# A nanobody against a fungal NTF2-related export protein

A glutamate stands out at this site, a negative charge carried on a helix beside a hydrophobic patch rich in phenylalanine. It belongs to the target, an NTF2-related export protein from Mycosphaerellaceae, whose sequence here may be a single domain. The binder is a nanobody of 118 residues. All structures and effects on binding described below come from computation, not from laboratory measurement.

Target sequence: MADPAATATPFLERYFTTFDFGSRATLEGFYTSSSRLTFEDTTCTGASEIVPFLFEAPKQLEHKRAKTVVDEIGSGGNLSVLVTGLLEFGKRGTTSKFATSLVLGRKEGGTDGEERWVILSQIISISFDGSEEVDMDD

Starting nanobody: QVQLVETGGGLVQAGGSLRLSCATSGFIFRLRTMGWYRQAPGKERELVASITSGGSTKYADSVKGRFTISRDNAKNTISLEMNSLKPDDTAVYYCNILGPWTAFYDNWGQGTQVTVSS

The two are predicted to dock like this:
């Protein structure tokens, strides 16, 4: 793969646009039945658990991405992605630092000329630091 | 949307027992880690016990061995058995979802008062 970051960027833009501004029910298309998402002590397996869990996130939430790092993993064409930045809650004006790591894989069974990506594995970390006090911004 | 209703508080003498219950709705209960918190007058709200979706529990040192958290996924409830109560356990007790989404929600219920007299 010539440029993993350029490959992942359109996928990440669709994902976060859907999460922040779209219908979260349609996030189902980003996962498979064997995808895993871990958020602190909670691990969801499959789109059927993951999407309802993400649906519970605050409705007026925005990912303000600061940085994305992408690398190929192995010879199978999977991508390791780290996104870091701020979560902003529009009505309250609070922000928290976030990181999400994703492993992206190619969707099996596709026959059109367009490559499709899915999230195979995801970890979400959000820092509320100071023992549940929102930290001061920079 | 999210509703959390705490019951079971009351006045007891030191050494007594109480059982608190938390009825929940408006979220996918079986997937969430849940916790019991307490807030004494003039103090910050503190986590006293938590239970993961898989049933693993954690306790604050001040209540370990005396309090037991449990969950019932069929009824969407959590409970707190409180034994060997001390005056220092006097507080309003709250349940809530434990985890990153909690900081973004103002889901707190009315709580239930526990008063332990000497």

Numbering runs sequentially along each chain and follows no antibody scheme. The glutamate is target Glu56, and in the starting model it forms a salt bridge with Arg32 in the binder's first hypervariable loop, CDR1. That loop lies along target Glu49, Pro52 and Phe53. The third loop, CDR3, covers the hydrophobic patch, which includes target Phe39, Phe89, Ile126 and Phe128.

## The helix and the hydrophobic patch

Round 1 combines I28H in CDR1 with P100R in CDR3, and the variant's predicted binding underperforms that of the starting design. Binder Ile28 originally rests on target Pro52, while Pro100 fits against target Phe39, Glu40, Ile126 and Phe128. A long, charged arginine may suit that mostly nonpolar spot poorly, but the variant cannot be placed reliably and neither substitution is isolated. Both are dropped.

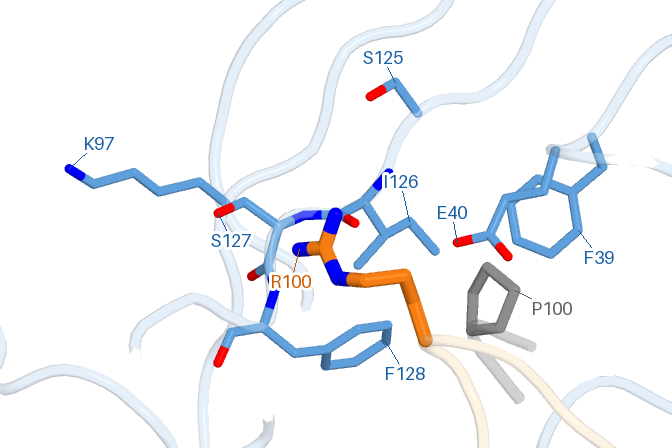
P100R, overlaid on the earlier pose near target Phe39, Glu40, Ile126 and Phe128, with the old side chain gray, the new one orange and target residues blue. The close-ups each come from a single predicted structure, whose polar contacts are dashed; the text counts only contacts that most of the models share.

In round 2, I28D produces looser predicted binding than the starting design. Besides touching target Pro52, the isoleucine makes a backbone hydrogen bond to target Glu56. The aspartate's position is uncertain, but replacing a hydrocarbon with a negative charge beside an acidic helix is plausibly unfavorable. Isoleucine stays.

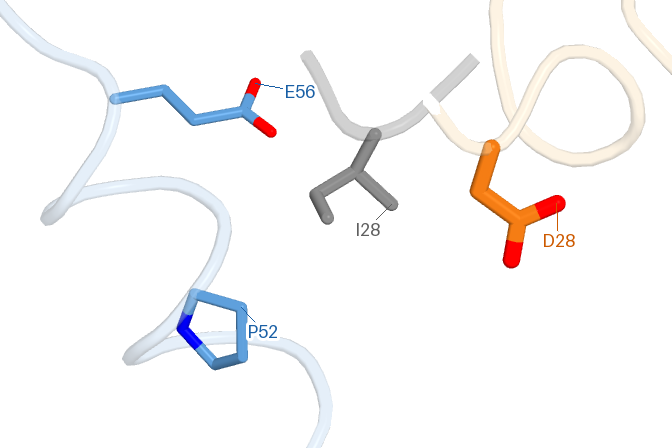
I28D beside target Pro52 and Glu56.

Round 3 pairs R32I in CDR1 with Y105L in CDR3, and the computed strength of binding shrinks. Binder Arg32 leans on target Phe53 and pairs with Glu56, while binder Tyr105 hydrogen-bonds to the target backbone at Glu56 and Ala57. Neither new side chain can make polar contacts, a possible explanation that lacks a dependable structure to support it. The pair is discarded.

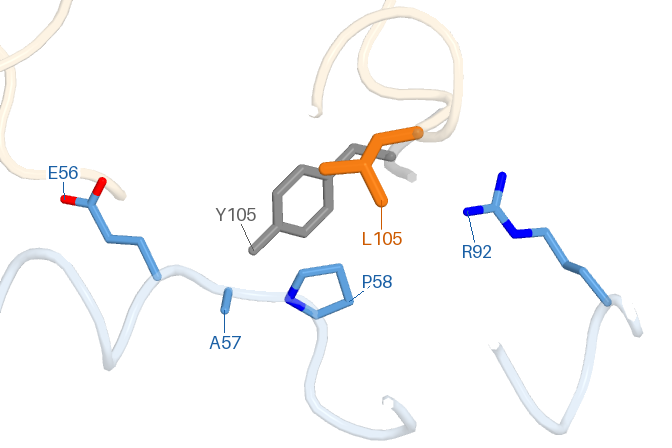
Y105L, overlaid on the earlier pose near target Glu56, Ala57 and Pro58.

In round 4, the A103I variant's predicted binding roughly parallels that of the starting design. This CDR3 alanine touches target Phe128. The model gives the isoleucine no settled location, and its extra bulk brings no evident benefit, so the starting design remains the best design so far.

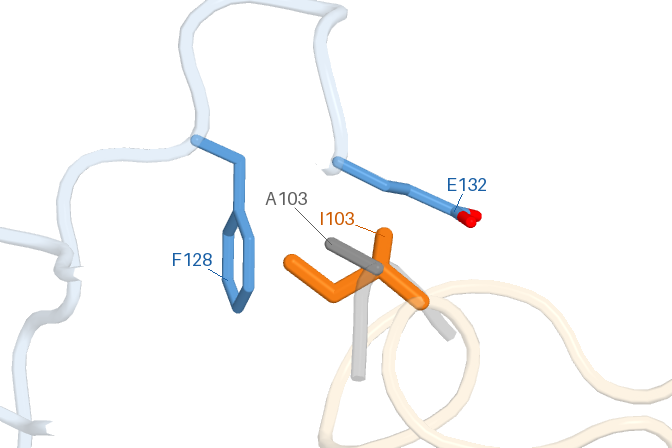
A103I near target Phe128 and Glu132.

## CDR3 and the backbone at Glu40 and Glu56

In round 5, P100V produces tighter predicted binding than the best design so far. Valine keeps contact with target Phe39, Glu40 and Phe128, gives up Ile126, and adds a backbone hydrogen bond to Glu40. Unlike proline, valine has an amide hydrogen to donate, so the gain may come from freeing the backbone while keeping a compact, nonpolar side chain. Elsewhere, binder Leu47 and Lys58 reach target Met136, and binder Ile28 loses its hydrogen bond to Glu56. P100V is carried forward.

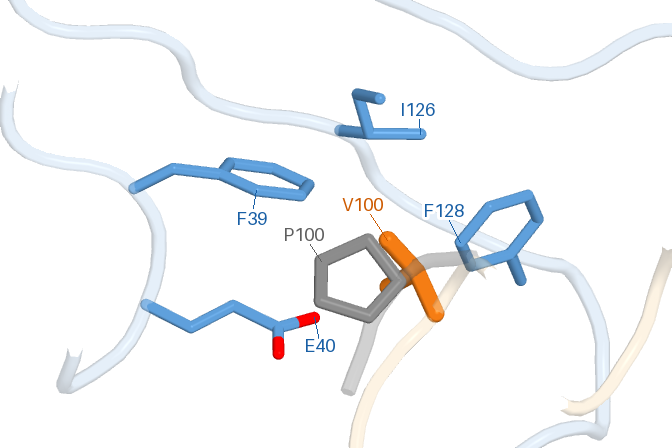
P100V among target Phe39, Glu40, Ile126 and Phe128.

Round 6 introduces Y105N, and the expected strength of binding grows. By this stage the tyrosine only rests on target Pro58, whereas asparagine hydrogen-bonds to the backbone of target Glu56. A short amide may be better sized for this edge of the site. The improvement comes even though binder Val100 loses its hydrogen bond, Trp101 its contact with target Phe39, and Phe104 its contact with Pro58. Y105N is kept.

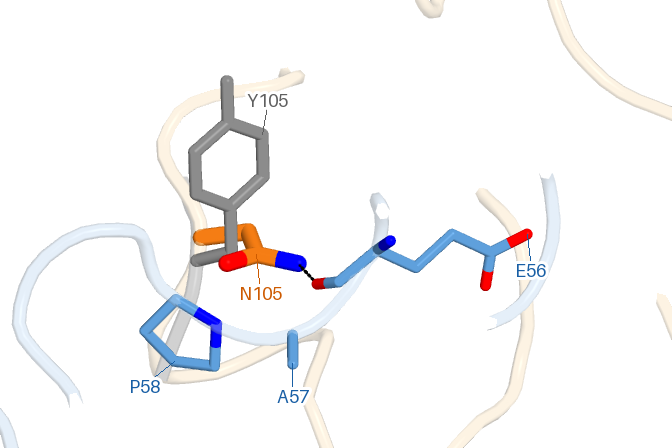
Y105N beside target Glu56, Ala57 and Pro58.

## Nonpolar contacts on the helix and strands

In round 7, the I28T variant's modelled binding falls short of that of the best design so far. Isoleucine here lies against target Glu49, while threonine merely grazes Pro52. Binder Trp101 regains target Phe39, but binder Lys58 parts from target Asp138. As with aspartate, a smaller, more polar residue seems to cover the helix less well, and the substitution is set aside.

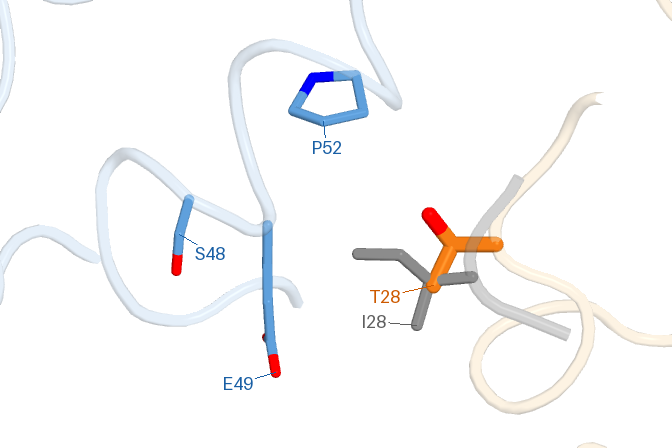
I28T near target Ser48, Glu49 and Pro52.

In round 8, F104M in CDR3 produces far tighter predicted binding than the best design so far. Phenylalanine meets target Phe89 and Phe128; methionine holds both and also reaches Pro58. Its flexible chain probably follows this uneven surface better than a rigid ring does. Binder Arg32 gains a hydrogen bond to target Thr42, and Val100 recovers its bond to Glu40 and its contact with Ile126, although Trp101 leaves target Leu61 and Phe89. F104M joins P100V and Y105N.

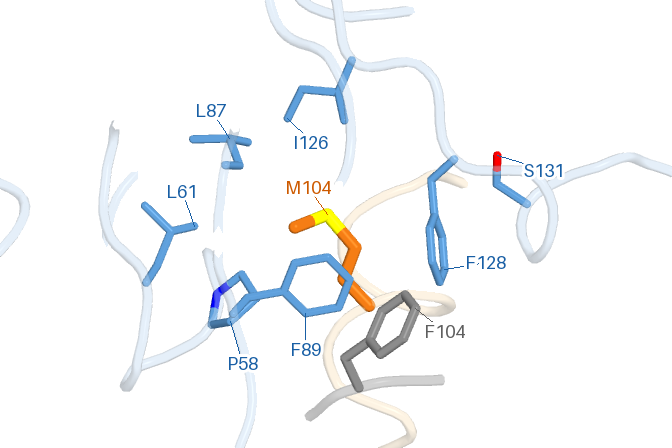
F104M among target Pro58, Leu61, Phe89 and Phe128.

Round 9 makes V100P and M104L together, and the computed strength of binding shrinks sharply. Leucine touches the same target residues as methionine. Proline, however, retains only target Phe39, losing Ile126 and both the packing and the hydrogen bond at Glu40. Binder Arg32 also releases target Thr42, while Trp101 gains a bond to the backbone of target Phe53. The contacts cast suspicion on proline, in line with round 5, but leucine may share the cost. Neither is adopted.

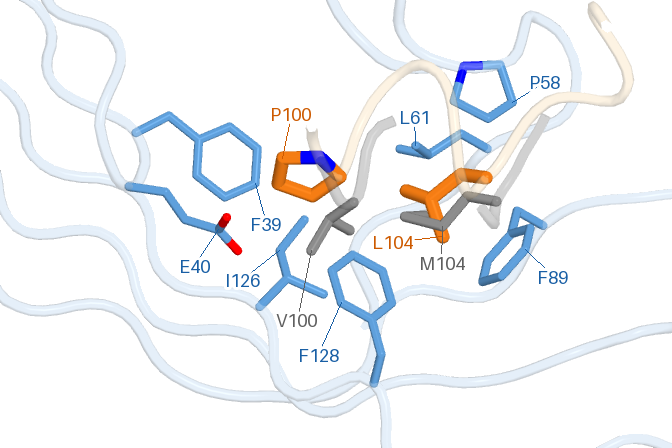
V100P and M104L with target Phe39, Glu40, Pro58, Phe89 and Phe128.

## The flanks of CDR3

In round 10, the G99N variant's predicted binding underperforms that of the best design so far by a wide margin. Glycine just brushes target Glu40, and asparagine makes only glancing contact with Phe39, Glu40 and Glu56. Binder Arg32 loses its bond to target Thr42. These changes hardly account for so large a drop; the loop may need a backbone shape that glycine adopts most easily. Gly99 remains.

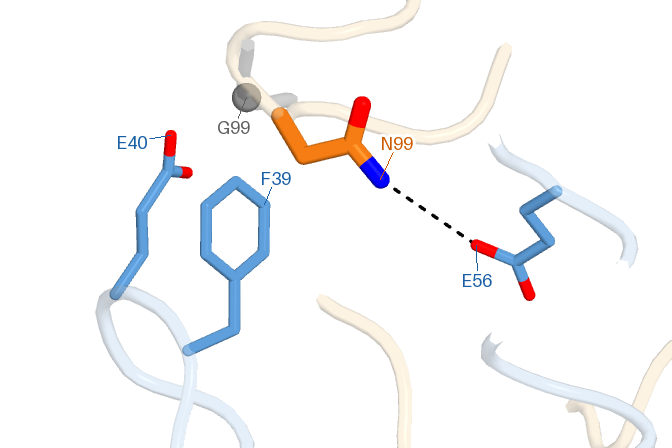
G99N near target Phe39, Glu40 and Glu56.

In round 11, N105G produces much looser modelled binding. In the best design so far, the asparagine hydrogen-bonds to the backbone of target Glu56 and sits against Pro58. Glycine leaves only a faint touch on Pro58. Removing the side chain probably costs the loop an anchor and may make it more mobile, so Asn105 is retained.

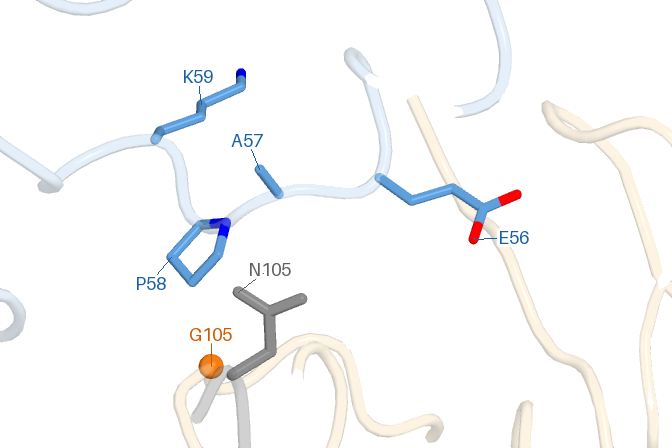
N105G beside target Glu56, Ala57, Pro58 and Lys59.

## The acidic rim

Round 12 joins L31F in CDR1 to V100P, and the expected strength of binding falls steeply. Phenylalanine lies on target Glu49 just as leucine does. Proline exchanges target Ile126 for Phe53 and again lacks the hydrogen bond to Glu40. Although binder Trp101 gains a bond to the Phe53 backbone, CDR1 loses polar links from Arg30 to target Glu49, Arg32 to Thr42, and Thr33 to Asp41. The effects of the two substitutions cannot be separated, and both are dropped.

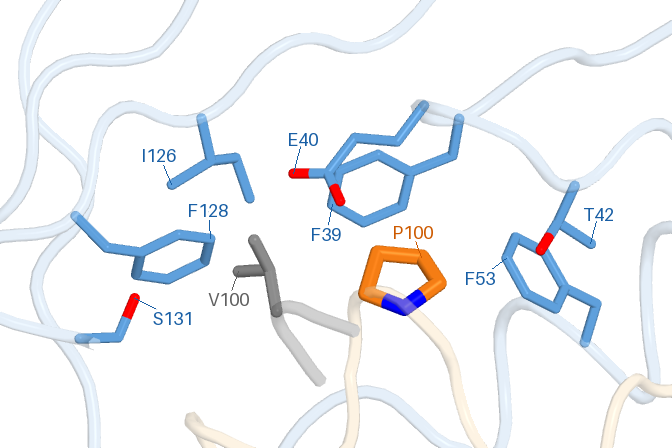
V100P among target Phe39, Glu40, Phe53 and Ile126.

In round 13, the variant carrying I28N and A103R trails the best design so far in predicted binding. Binder Ile28 covers target Glu49 and Pro52, but asparagine scarcely reaches Glu49. Arg103 keeps alanine's contact with target Phe128 and trades Gly130 and Ser131 for a salt bridge to Glu132. Meanwhile binder Arg30 loses its salt bridge and Arg32 its bond to target Thr42. The result fits the earlier polar replacements of Ile28, though Arg103 is not tested alone. Neither substitution is kept.

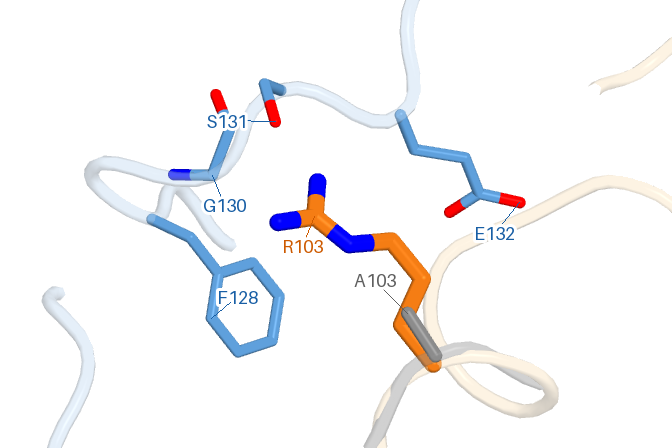
A103R near target Phe128, Gly130, Ser131 and Glu132.

## CDR1 at Glu56, Thr42 and Asp41

In round 14, R32Y produces far looser computed binding than the best design so far. Arginine packs against target Phe53, hydrogen-bonds to Thr42 and pairs its charge with Glu56. Tyrosine preserves only the packing. Nearby contacts also shift: binder Leu31 gains a backbone bond to Thr42, but Thr33 loses its bond to target Asp41. An aromatic ring apparently cannot replace the polar work of the guanidinium group, and arginine stays.

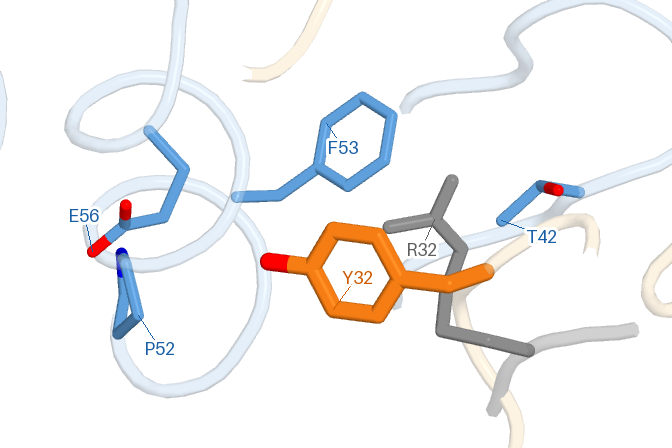
R32Y among target Thr42, Pro52, Phe53 and Glu56.

Round 15 tries R32S, and the predicted strength of binding shrinks greatly. No trustworthy arrangement emerges for this variant. Serine is uncharged and presumably too short to span target Thr42, Phe53 and Glu56 as arginine does. Together with the tyrosine result, this suggests that both reach and charge matter, and Arg32 is again retained.

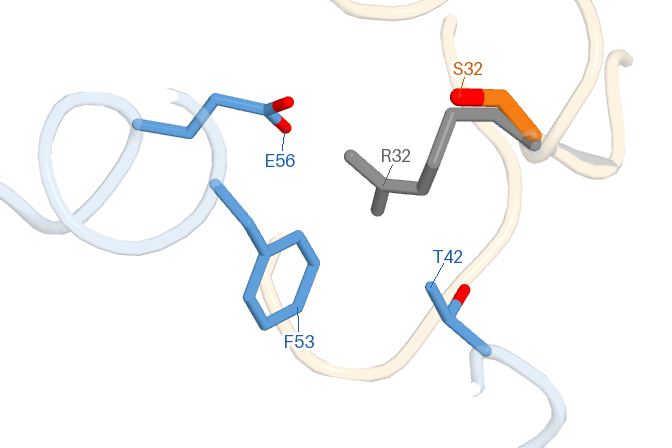
R32S, overlaid on the earlier pose near target Thr42, Phe53 and Glu56.

Round 16 combines T33S in CDR1 with T102S in CDR3, and the variant's predicted binding outperforms that of the best design so far. Ser33 keeps threonine's hydrogen bond to target Asp41, and neither residue at position 102 touches the target consistently. Binder Arg32 adds packing against target Glu56, and framework Leu47 reaches target Glu133. Shedding methyl groups may let the loops settle, but the direct contacts do not explain the gain or show which substitution supplies it. Both are kept.

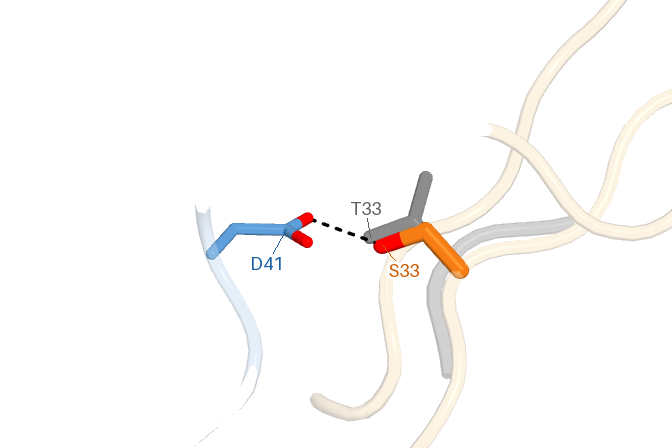
T33S beside target Asp41.

## The interface as a whole

The best design overall carries T33S, P100V, T102S, F104M and Y105N. Its predicted binding is far better than that of the starting nanobody, and its interface is modelled with confidence.

Final nanobody: QVQLVETGGGLVQAGGSLRLSCATSGFIFRLRSMGWYRQAPGKERELVASITSGGSTKYADSVKGRFTISRDNAKNTISLEMNSLKPDDTAVYYCNILGVWSAMNDNWGQGTQVTVSS

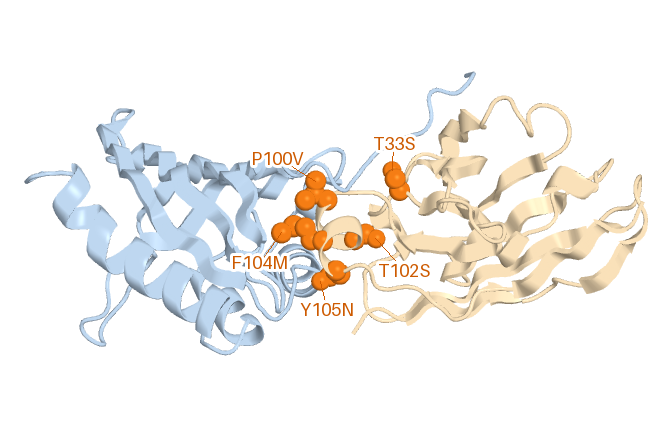
The whole final complex, with the target pale blue, the binder pale orange and the side chains that differ from the start as orange spheres.

The predictions favor a binder with a nonpolar center and polar anchors around it. In CDR3, that means a compact hydrophobic residue with a free backbone amide at 100, a flexible methionine at 104, and a short amide at 105 to meet the backbone of target Glu56. Binder Trp101, never substituted, spans the patch from target Phe39 to Pro58. Glycine is preferred to asparagine at 99, and alanine suffices at 103.

In CDR1, the models favor hydrophobic isoleucine at 28, arginine at 32 to engage target Thr42, Phe53 and Glu56 together, and a small hydroxyl side chain at 33 for target Asp41. Serine there is supported only in combination with Ser102. Binder Arg30 pairs with target Glu49, and binder Leu47 and Lys58 meet the target's tail around Met136, though none of these is varied.

The predictions disfavor polar or acidic residues at binder position 28, loss of the arginine at 32, proline at 100 and glycine at 105. They also give little reason to add aromatic bulk: even against this phenylalanine-rich site, positions 104 and 105 fare better with methionine and asparagine than with their original rings.